Mutations in a helical minibinder against a CheY-like chemotaxis protein

A proline on a helix, the one residue whose side chain closes back onto its own backbone, marks the binding site on this CheY-like chemotaxis protein from Alphaproteobacteria. Around it lie nonpolar side chains, an arginine and several acidic residues. The binder is a 65-residue minibinder with two helices. Binding was never measured; all structures and outcomes here come from computational prediction.

Target sequence: MLIIEDEPRIALMIQDALEEVGATSFSFALTENEAVQMAEVQRPAVISADVQLLEGTGPAAVERIYAALGRIPAMFVTGNPDMCEPSYGCEILEKPVTLHQIQAAFERIAPAEVLQAIFKAASGPA

Starting binder: HLTIKEARHNIRKILNLARVHTPTYARLYFDASKSEKERERLLEDFIEKMEAFFEMMEEVLRRVN

Predicted complex (target, then binder):
Amino acid sequence: MLIIEDEPRIALMIQDALEEVGATSFSFALTENEAVQMAEVQRPAVISADVQLLEGTGPAAVERIYAALGRIPAMFVTGNPDMCEPSYGCEILEKPVTLHQIQAAFERIAPAEVLQAIFKAASGPA
Amino acid sequence: HLTIKEARHNIRKILNLARVHTPTYARLYFDASKSEKERERLLEDFIEKMEAFFEMMEEVLRRVN
């Protein structure tokens, strides 16, 4: 999972929420350019992005990632939801957000194979 | 309340994210196109981010059983 967020508390809250539902692999980017570079090195299964970043924007990063790698499920966690266009089939969560809201959005957008891998790891041997 | 194992895990997550911030801020700070005012703002912002990480670690320790 790629978390594109420069606010420390929000980034950790997203990681905490997703660890609770079984996600285990996280990458972090603070700028638009870093997000694109990291996605090209290792394609993320799911993206979480803020709108405004330390340098550049989350929507621009996601658009560039889509151009390079194709569509990837994404959610935006933002205080500026009207700066986002949901035409990418992404979820928009307006700050302040709860752990439950983040988890529910992830479960709605995550690919079935990601959710199946999480469920299989949590269940263990029968 | 947190167990010792949970606190250790949470502290390591906070430290890992703090280490992500350092090279990004260094790159932006030493960018030749930045003015002195922009560099000052970046340094102040970096300090605020590091203070936030420290506060989060203190919060974790306060929640240990």
């Amino acid at each position: 999972m790629l978390i594109i967020e420069d606010e420390p508390r929000i980034a950790l809250m997203i990681q905490d929420a997703l660890e609770e539902v079984g996600a285990t692999s996280f990458s972090f980017a603070l700028t638009e350019n870093e997000a694109v570079q990291m996605a090209e090195v290792q394609r993320p299964a799911v993206i979480s992005a803020d709108v405004q970043l330390l340098e550049g924007t989350g929507p621009a990063a996601v658009e560039r990632i889509y151009a390079a790698l194709g569509r990837i499920p994404a959610m935006f966690v933002t205080g500026n939801p009207d700066m986002c266009e949901p035409s990418y089939g992404c979820e928009i969560l307006e700050k302040p957000v709860t752990l439950h809201q983040i988890q529910a959005a992830f479960e709605r957008i995550a690919p079935a194979e990601v959710l199946q891998a999480i469920f299989k790891a949590a269940s263990g041997p029968a | 309340h947190l167990t010792i194992k949970e606190a250790r895990h949470n502290i390591r997550k906070i430290l890992n994210l703090a280490r992500v911030h350092t090279p990004t801020y260094a790159r932006l700070y030493f960018d030749a196109s930045k003015s002195e005012k922009e560099r000052e703002r970046l340094l102040e912002d970096f300090i605020e981010k590091m203070e936030a990480f420290f506060e989060m670690m203190e919060e974790v320790l306060r929640r240990v059983n």

In the starting model, binder helix 1 runs from target D16 and E19, across target L12, P8, F28 and L30, to target E34 and L54. Binder helix 2 faces target P8, R9 and L12. Each design mutates the template, meaning the best binder so far, and is compared with it.

1. After K49→R/F53→N/E55→W, the binder is predicted to bind much more loosely. All three positions are on helix 2. R49 stays against target P8 and adds a salt bridge to target E7, but the small, polar N53 only grazes the proline that the phenylalanine covered. W55 cannot replace the salt bridge to target R9, and binder E59 loses its bridge to that arginine too. Poorer cover of the proline and an unpaired arginine plausibly outweigh the new ion pair. The template is unchanged.

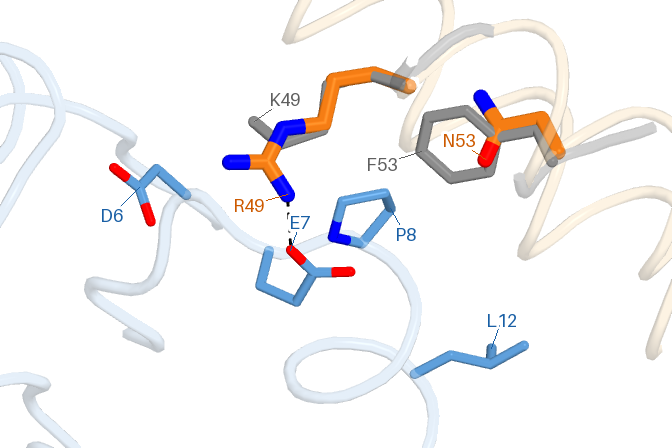
K49→R and F53→N beside target E7, P8 and L12, with old side chains in gray, new ones in orange and target residues in blue. Here and below, any dashes link polar atoms that lie close in one sampled model; some don't hold up in repeat predictions, and the text doesn't count them.

2. For T24→I/R27→V/F53→A, predicted affinity declines from the template. On helix 1, I24 still lies against target L30 and E34 but lacks the hydroxyl that hydrogen-bonded to E34. V27 gives up the arginine's salt bridges to target E34 and E55, and A53 is too short to reach target P8. The acidic patch and the proline both lose partners, and either loss could be responsible. The mutations are dropped.

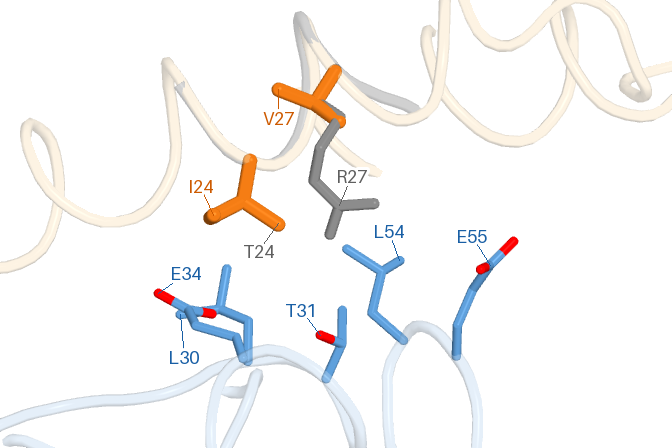
T24→I and R27→V near target L30, E34 and E55.

3. The next design carries V20→K/E36→D/F53→A, and the predicted outcome is a loss of affinity. K20 keeps the valine's contact with target F28 but not with L30, and brings a charge to a nonpolar surface. Binder position 36 stays clear of the target, A53 again leaves target P8, and binder H9 and K13 loosen their hold on target E19. Sharing F53→A with design 2 makes that mutation a suspect, though neither design isolates it. The template stands.

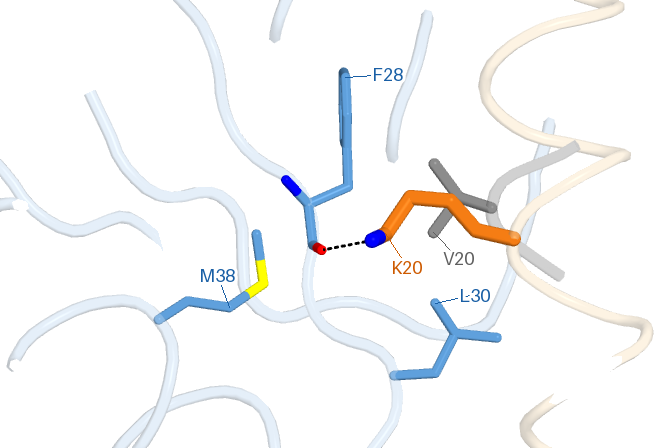
V20→K near target F28, L30 and M38.

4. After K49→G, the binder is predicted to bind about as before. The lysine rested on target P8, which glycine hardly reaches. Meanwhile binder H21 meets target P8, as it also does in the preceding designs, and binder Y25 meets target L30. The lysine's contact appears dispensable in this template, but with no predicted gain, K49 is kept.

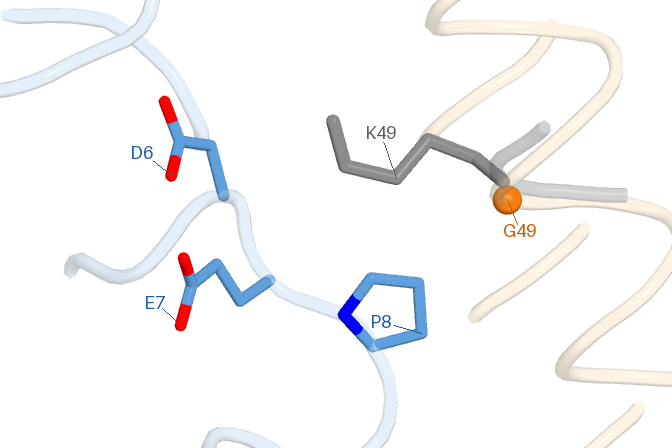
K49→G beside target D6, E7 and P8.

5. For H21→F/A52→T/F54→V, predicted affinity improves on the template. Binder H21 touched only target L30, whereas F21 spans target D6, P8 and L30. On helix 2, T52 lies against target P8 and R9, where alanine merely brushed R9; binder position 54 remains off the interface. Binder Y25 gains target L30, while binder H9 loses its hydrogen bond to target E19. Fuller enclosure of the proline from both helices is a reasonable explanation, although the credit cannot be divided. This design becomes the template.

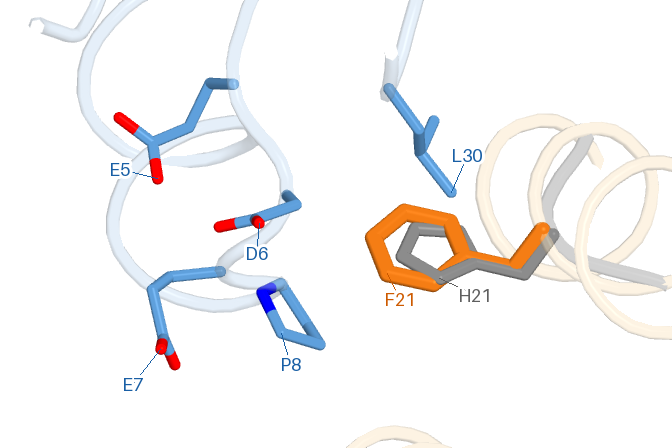
H21→F near target D6, P8 and L30.

6. With K13→H/L17→F/E55→I, the predicted outcome is a loss of affinity. The shorter, mostly neutral H13 still touches target Q15 and E19 but forfeits the lysine's salt bridges to target D16 and E19. I55 likewise gives up the bridge to target R9, and binder T52 slips off that residue. F17 extends the leucine's reach from target A11, L12 and F28 to P8 and L30. The broader nonpolar contact apparently does not compensate for the lost charge pairs. The template is retained.

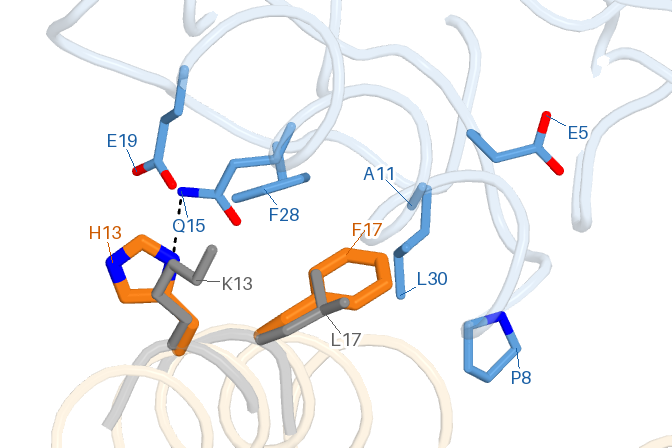
L17→F and K13→H near target P8, A11, Q15, E19 and F28.

7. After H1→S, the binder is predicted to bind more tightly. This N-terminal residue precedes helix 1 and makes no lasting contact with the target as either histidine or serine, so the contacts do not explain the gain. S1 joins the template.

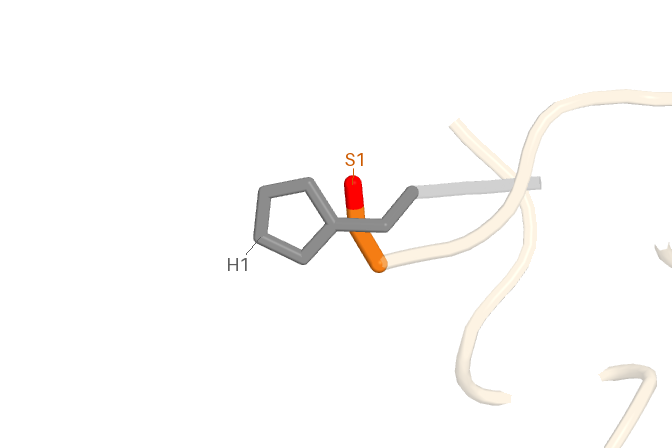
H1→S, with no target residue near enough to be drawn.

8. For L17→A/V20→I/L28→E, predicted affinity falls below that of the template. Binder L17 filled the space among target P8, A11 and F28; alanine reaches only target L12. I20 preserves the valine's contact with target F28. Binder E28 lies against target L54 and E55 as the leucine did, but now sets a negative charge next to that glutamate. An underfilled nonpolar center and charge repulsion are both plausible causes. None of the mutations is kept.

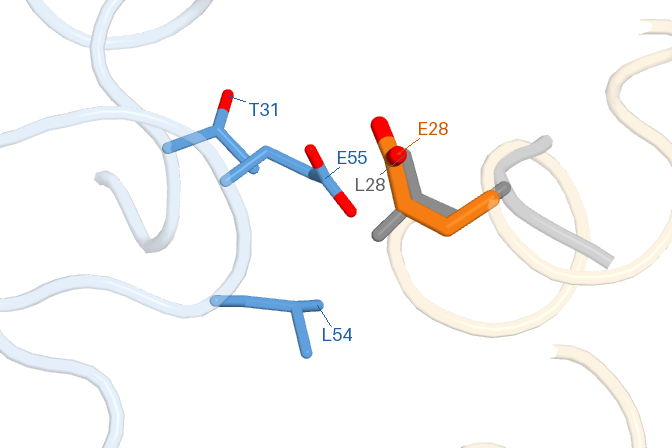
L28→E near target T31, L54 and E55.

9. With E36→S, the predicted outcome is essentially no change in affinity. Neither side chain at this helix 2 position engages the target. Binder K49 loses some contact with target E7, without evident cost. The template keeps E36.

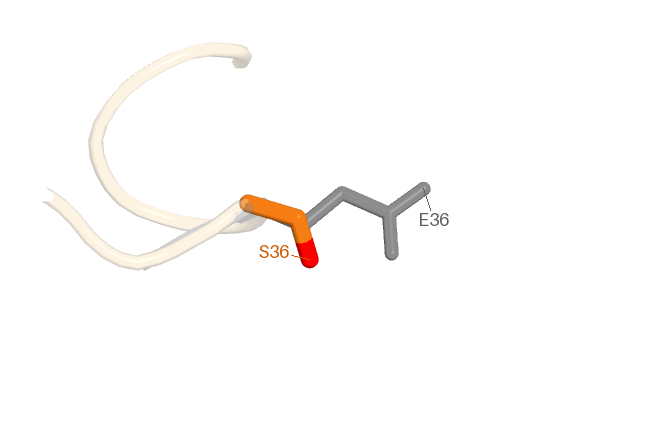
E36→S, with no target residue within drawing range.

10. After N10→E/T24→S/F53→I, the binder is predicted to bind more tightly. S24 is less snug against target E34 than threonine was, but keeps the hydrogen bond to it and the contact with target L30. I53 maintains nonpolar contact with target P8, so an aromatic ring seems unnecessary there. Binder E10, replacing a residue with no lasting contact, sits near target D16, a pairing expected to repel. The contacts therefore offer no clear reason for the gain. All three mutations enter the template.

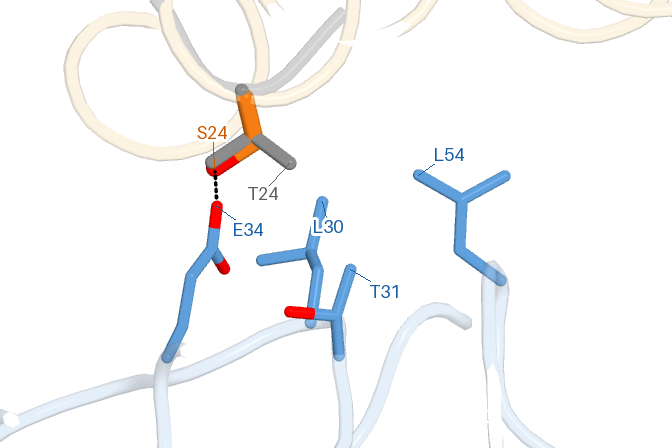
T24→S near target L30, T31 and E34.

11. For M56→W, predicted affinity drops far below that of the template. The flexible methionine on helix 2 fitted against target P8, R9 and L12. Tryptophan retains R9 and L12 but loses the proline. Binder T52 also leaves target P8, and binder L17 leaves both P8 and A11. New polar contacts, from binder R27 to target E55 and from binder K49 to the backbone of target D6, do not rescue the design. As this is a lone mutation, the large, rigid indole probably wedges the center of the interface apart. M56 stays.

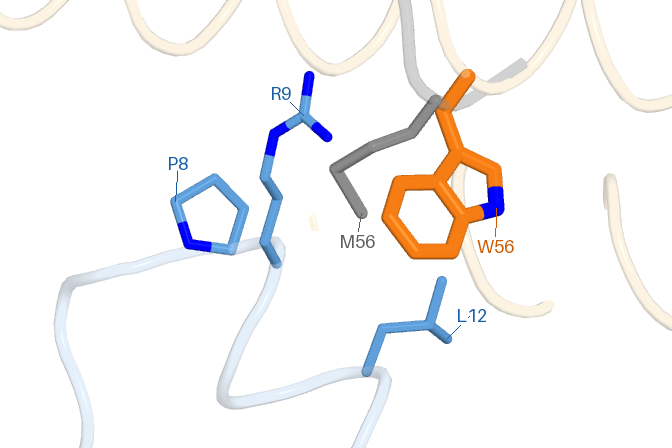
M56→W beside target P8, R9 and L12.

12. With V20→P/K49→Y/E59→D, the predicted outcome is a large loss of affinity. P20 scarcely reaches target F28, and proline, lacking a backbone NH, tends to distort a helix. Consistent with that, binder H9, I14 and L17 along helix 1 lose contacts with target E19, L12 and A11, respectively. Y49 stays on target P8 but lacks the salt bridge that K49 makes to target E7 in this template, while D59 still pairs with target R9. Since position 49 earlier tolerated glycine, the new proline is the leading suspect. The template is unchanged.

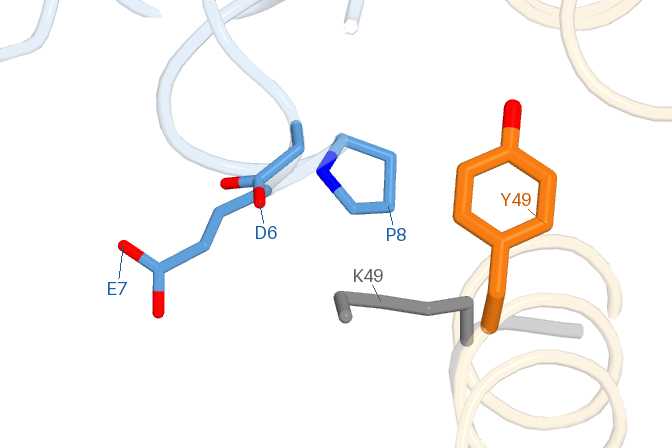
K49→Y near target D6, E7 and P8.

13. After F21→R/L28→Q/E59→K, the binder is predicted to bind far more loosely. The model cannot place it reliably, so only the former contacts can be read. Binder F21 covered target D6, P8 and L30, binder L28 lay against target L54 and E55, and binder E59 paired with target R9. The mutations would put polar groups on largely nonpolar surfaces and a positive charge opposite the arginine, any of which could hurt. They are discarded.

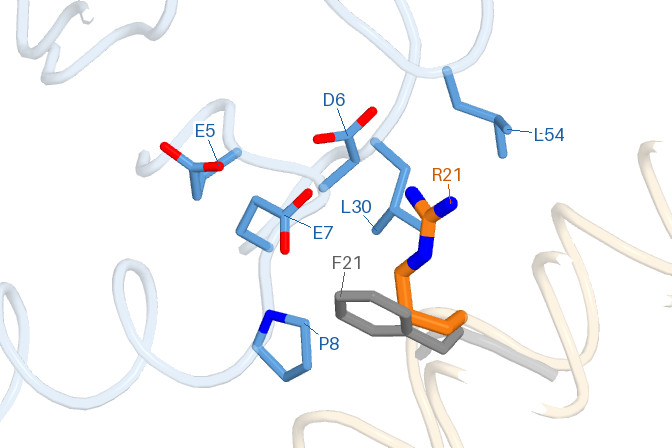
F21→R, laid onto the template's pose, near target D6, P8 and L30.

14. For E10→Y/K13→H/F21→K, predicted affinity declines steeply, and the binding geometry is again uncertain. Y10 would remove the like charge near target D16, but H13 would presumably lose the salt bridges to target D16 and E19, as in design 6. K21 replaces the ring over target P8 and L30 with a charged chain. Together with design 13, this suggests that binder position 21 tolerates a positive charge poorly, though neither tests it alone. The template stands.

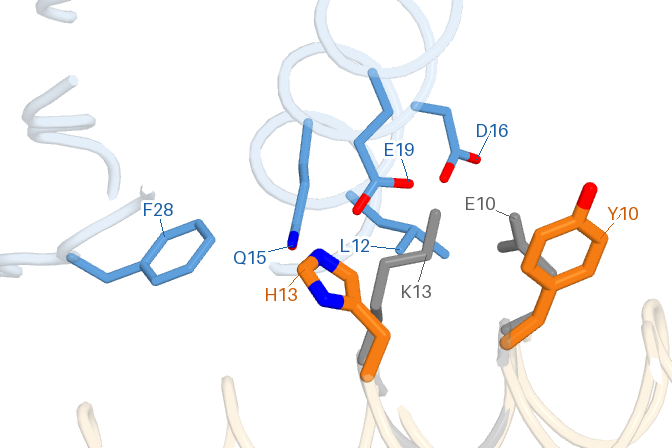
K13→H and E10→Y, laid onto the template's pose, near target L12, Q15, D16 and E19.

15. With E10→D/S24→N/E59→Y, the predicted outcome is a loss of affinity. D10 remains a like charge beside target D16, and N24 reproduces the serine's contact with target L30 and hydrogen bond to target E34. Y59, however, abandons the salt bridge to target R9, and binder R27 loses its bridge to target E34. These lost ion pairs are the most visible candidates for the decline. The mutations are not kept.

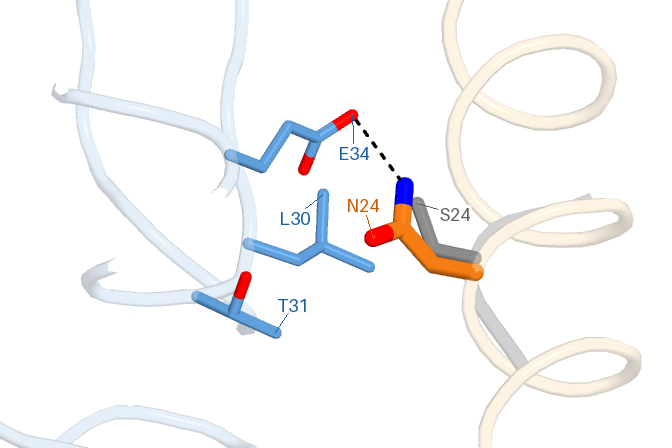
S24→N near target L30, T31 and E34.

16. After R27→K/D45→E/R62→E, the binder is predicted to bind about as before. K27 gives up the salt bridge to target E34 and only skims target Q37. On helix 2, position 45 still just brushes target L54, and position 62 remains away from the target. Binder K49 trades some contact with target E7 for a hydrogen bond to the backbone of target D6. The R27 bridge thus looks expendable, which points toward position 59 as the likelier cause in design 15. The template is retained.

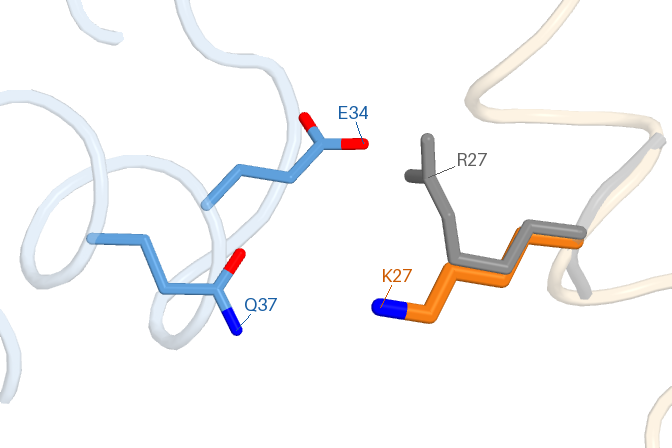
R27→K near target E34 and Q37.

The best binder overall is design 10, carrying H1→S/N10→E/H21→F/T24→S/A52→T/F53→I/F54→V relative to the start. It is predicted to bind far better than the starting binder, and its interface is modelled with confidence.

Final binder: SLTIKEARHEIRKILNLARVFTPSYARLYFDASKSEKERERLLEDFIEKMETIVEMMEEVLRRVN

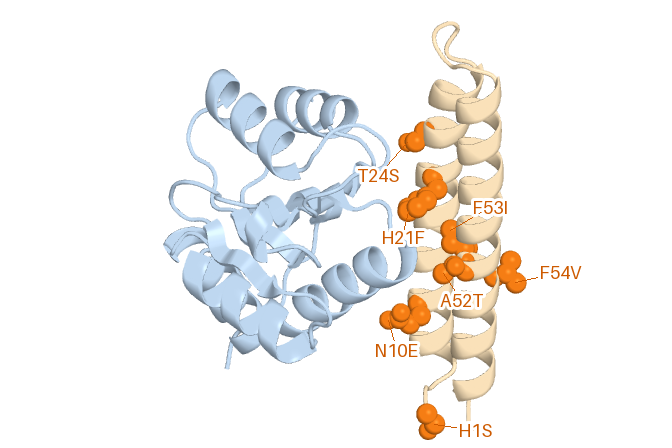
The whole final complex, with the target in pale blue, the binder in pale orange and side chains that differ from the start as orange spheres.

The predictions favor a close-fitting, mostly nonpolar enclosure of target P8 and the neighboring A11, L12, F28 and L30. The binder supplies it with leucine at 17, valine at 20, phenylalanine at 21, threonine at 52, a sizeable hydrophobic residue at 53 and a slim, flexible methionine at 56. Around this center, the predictions favor complementary partners: binder K13 for target D16 and E19, binder E55 and E59 for target R9, a hydrogen-bonding side chain at binder 24 for target E34, and binder L28 for target L54. Binder positions 27, 36, 45, 49 and 62 appear more permissive.

The clearest thing to avoid is tryptophan at binder position 56. On evidence from combined mutations, the predictions also disfavor positive charge at 20 or 21, proline within helix 1, alanine at 17 or 53, an acid at 28, and removal of the charged partners of target R9, D16 and E19.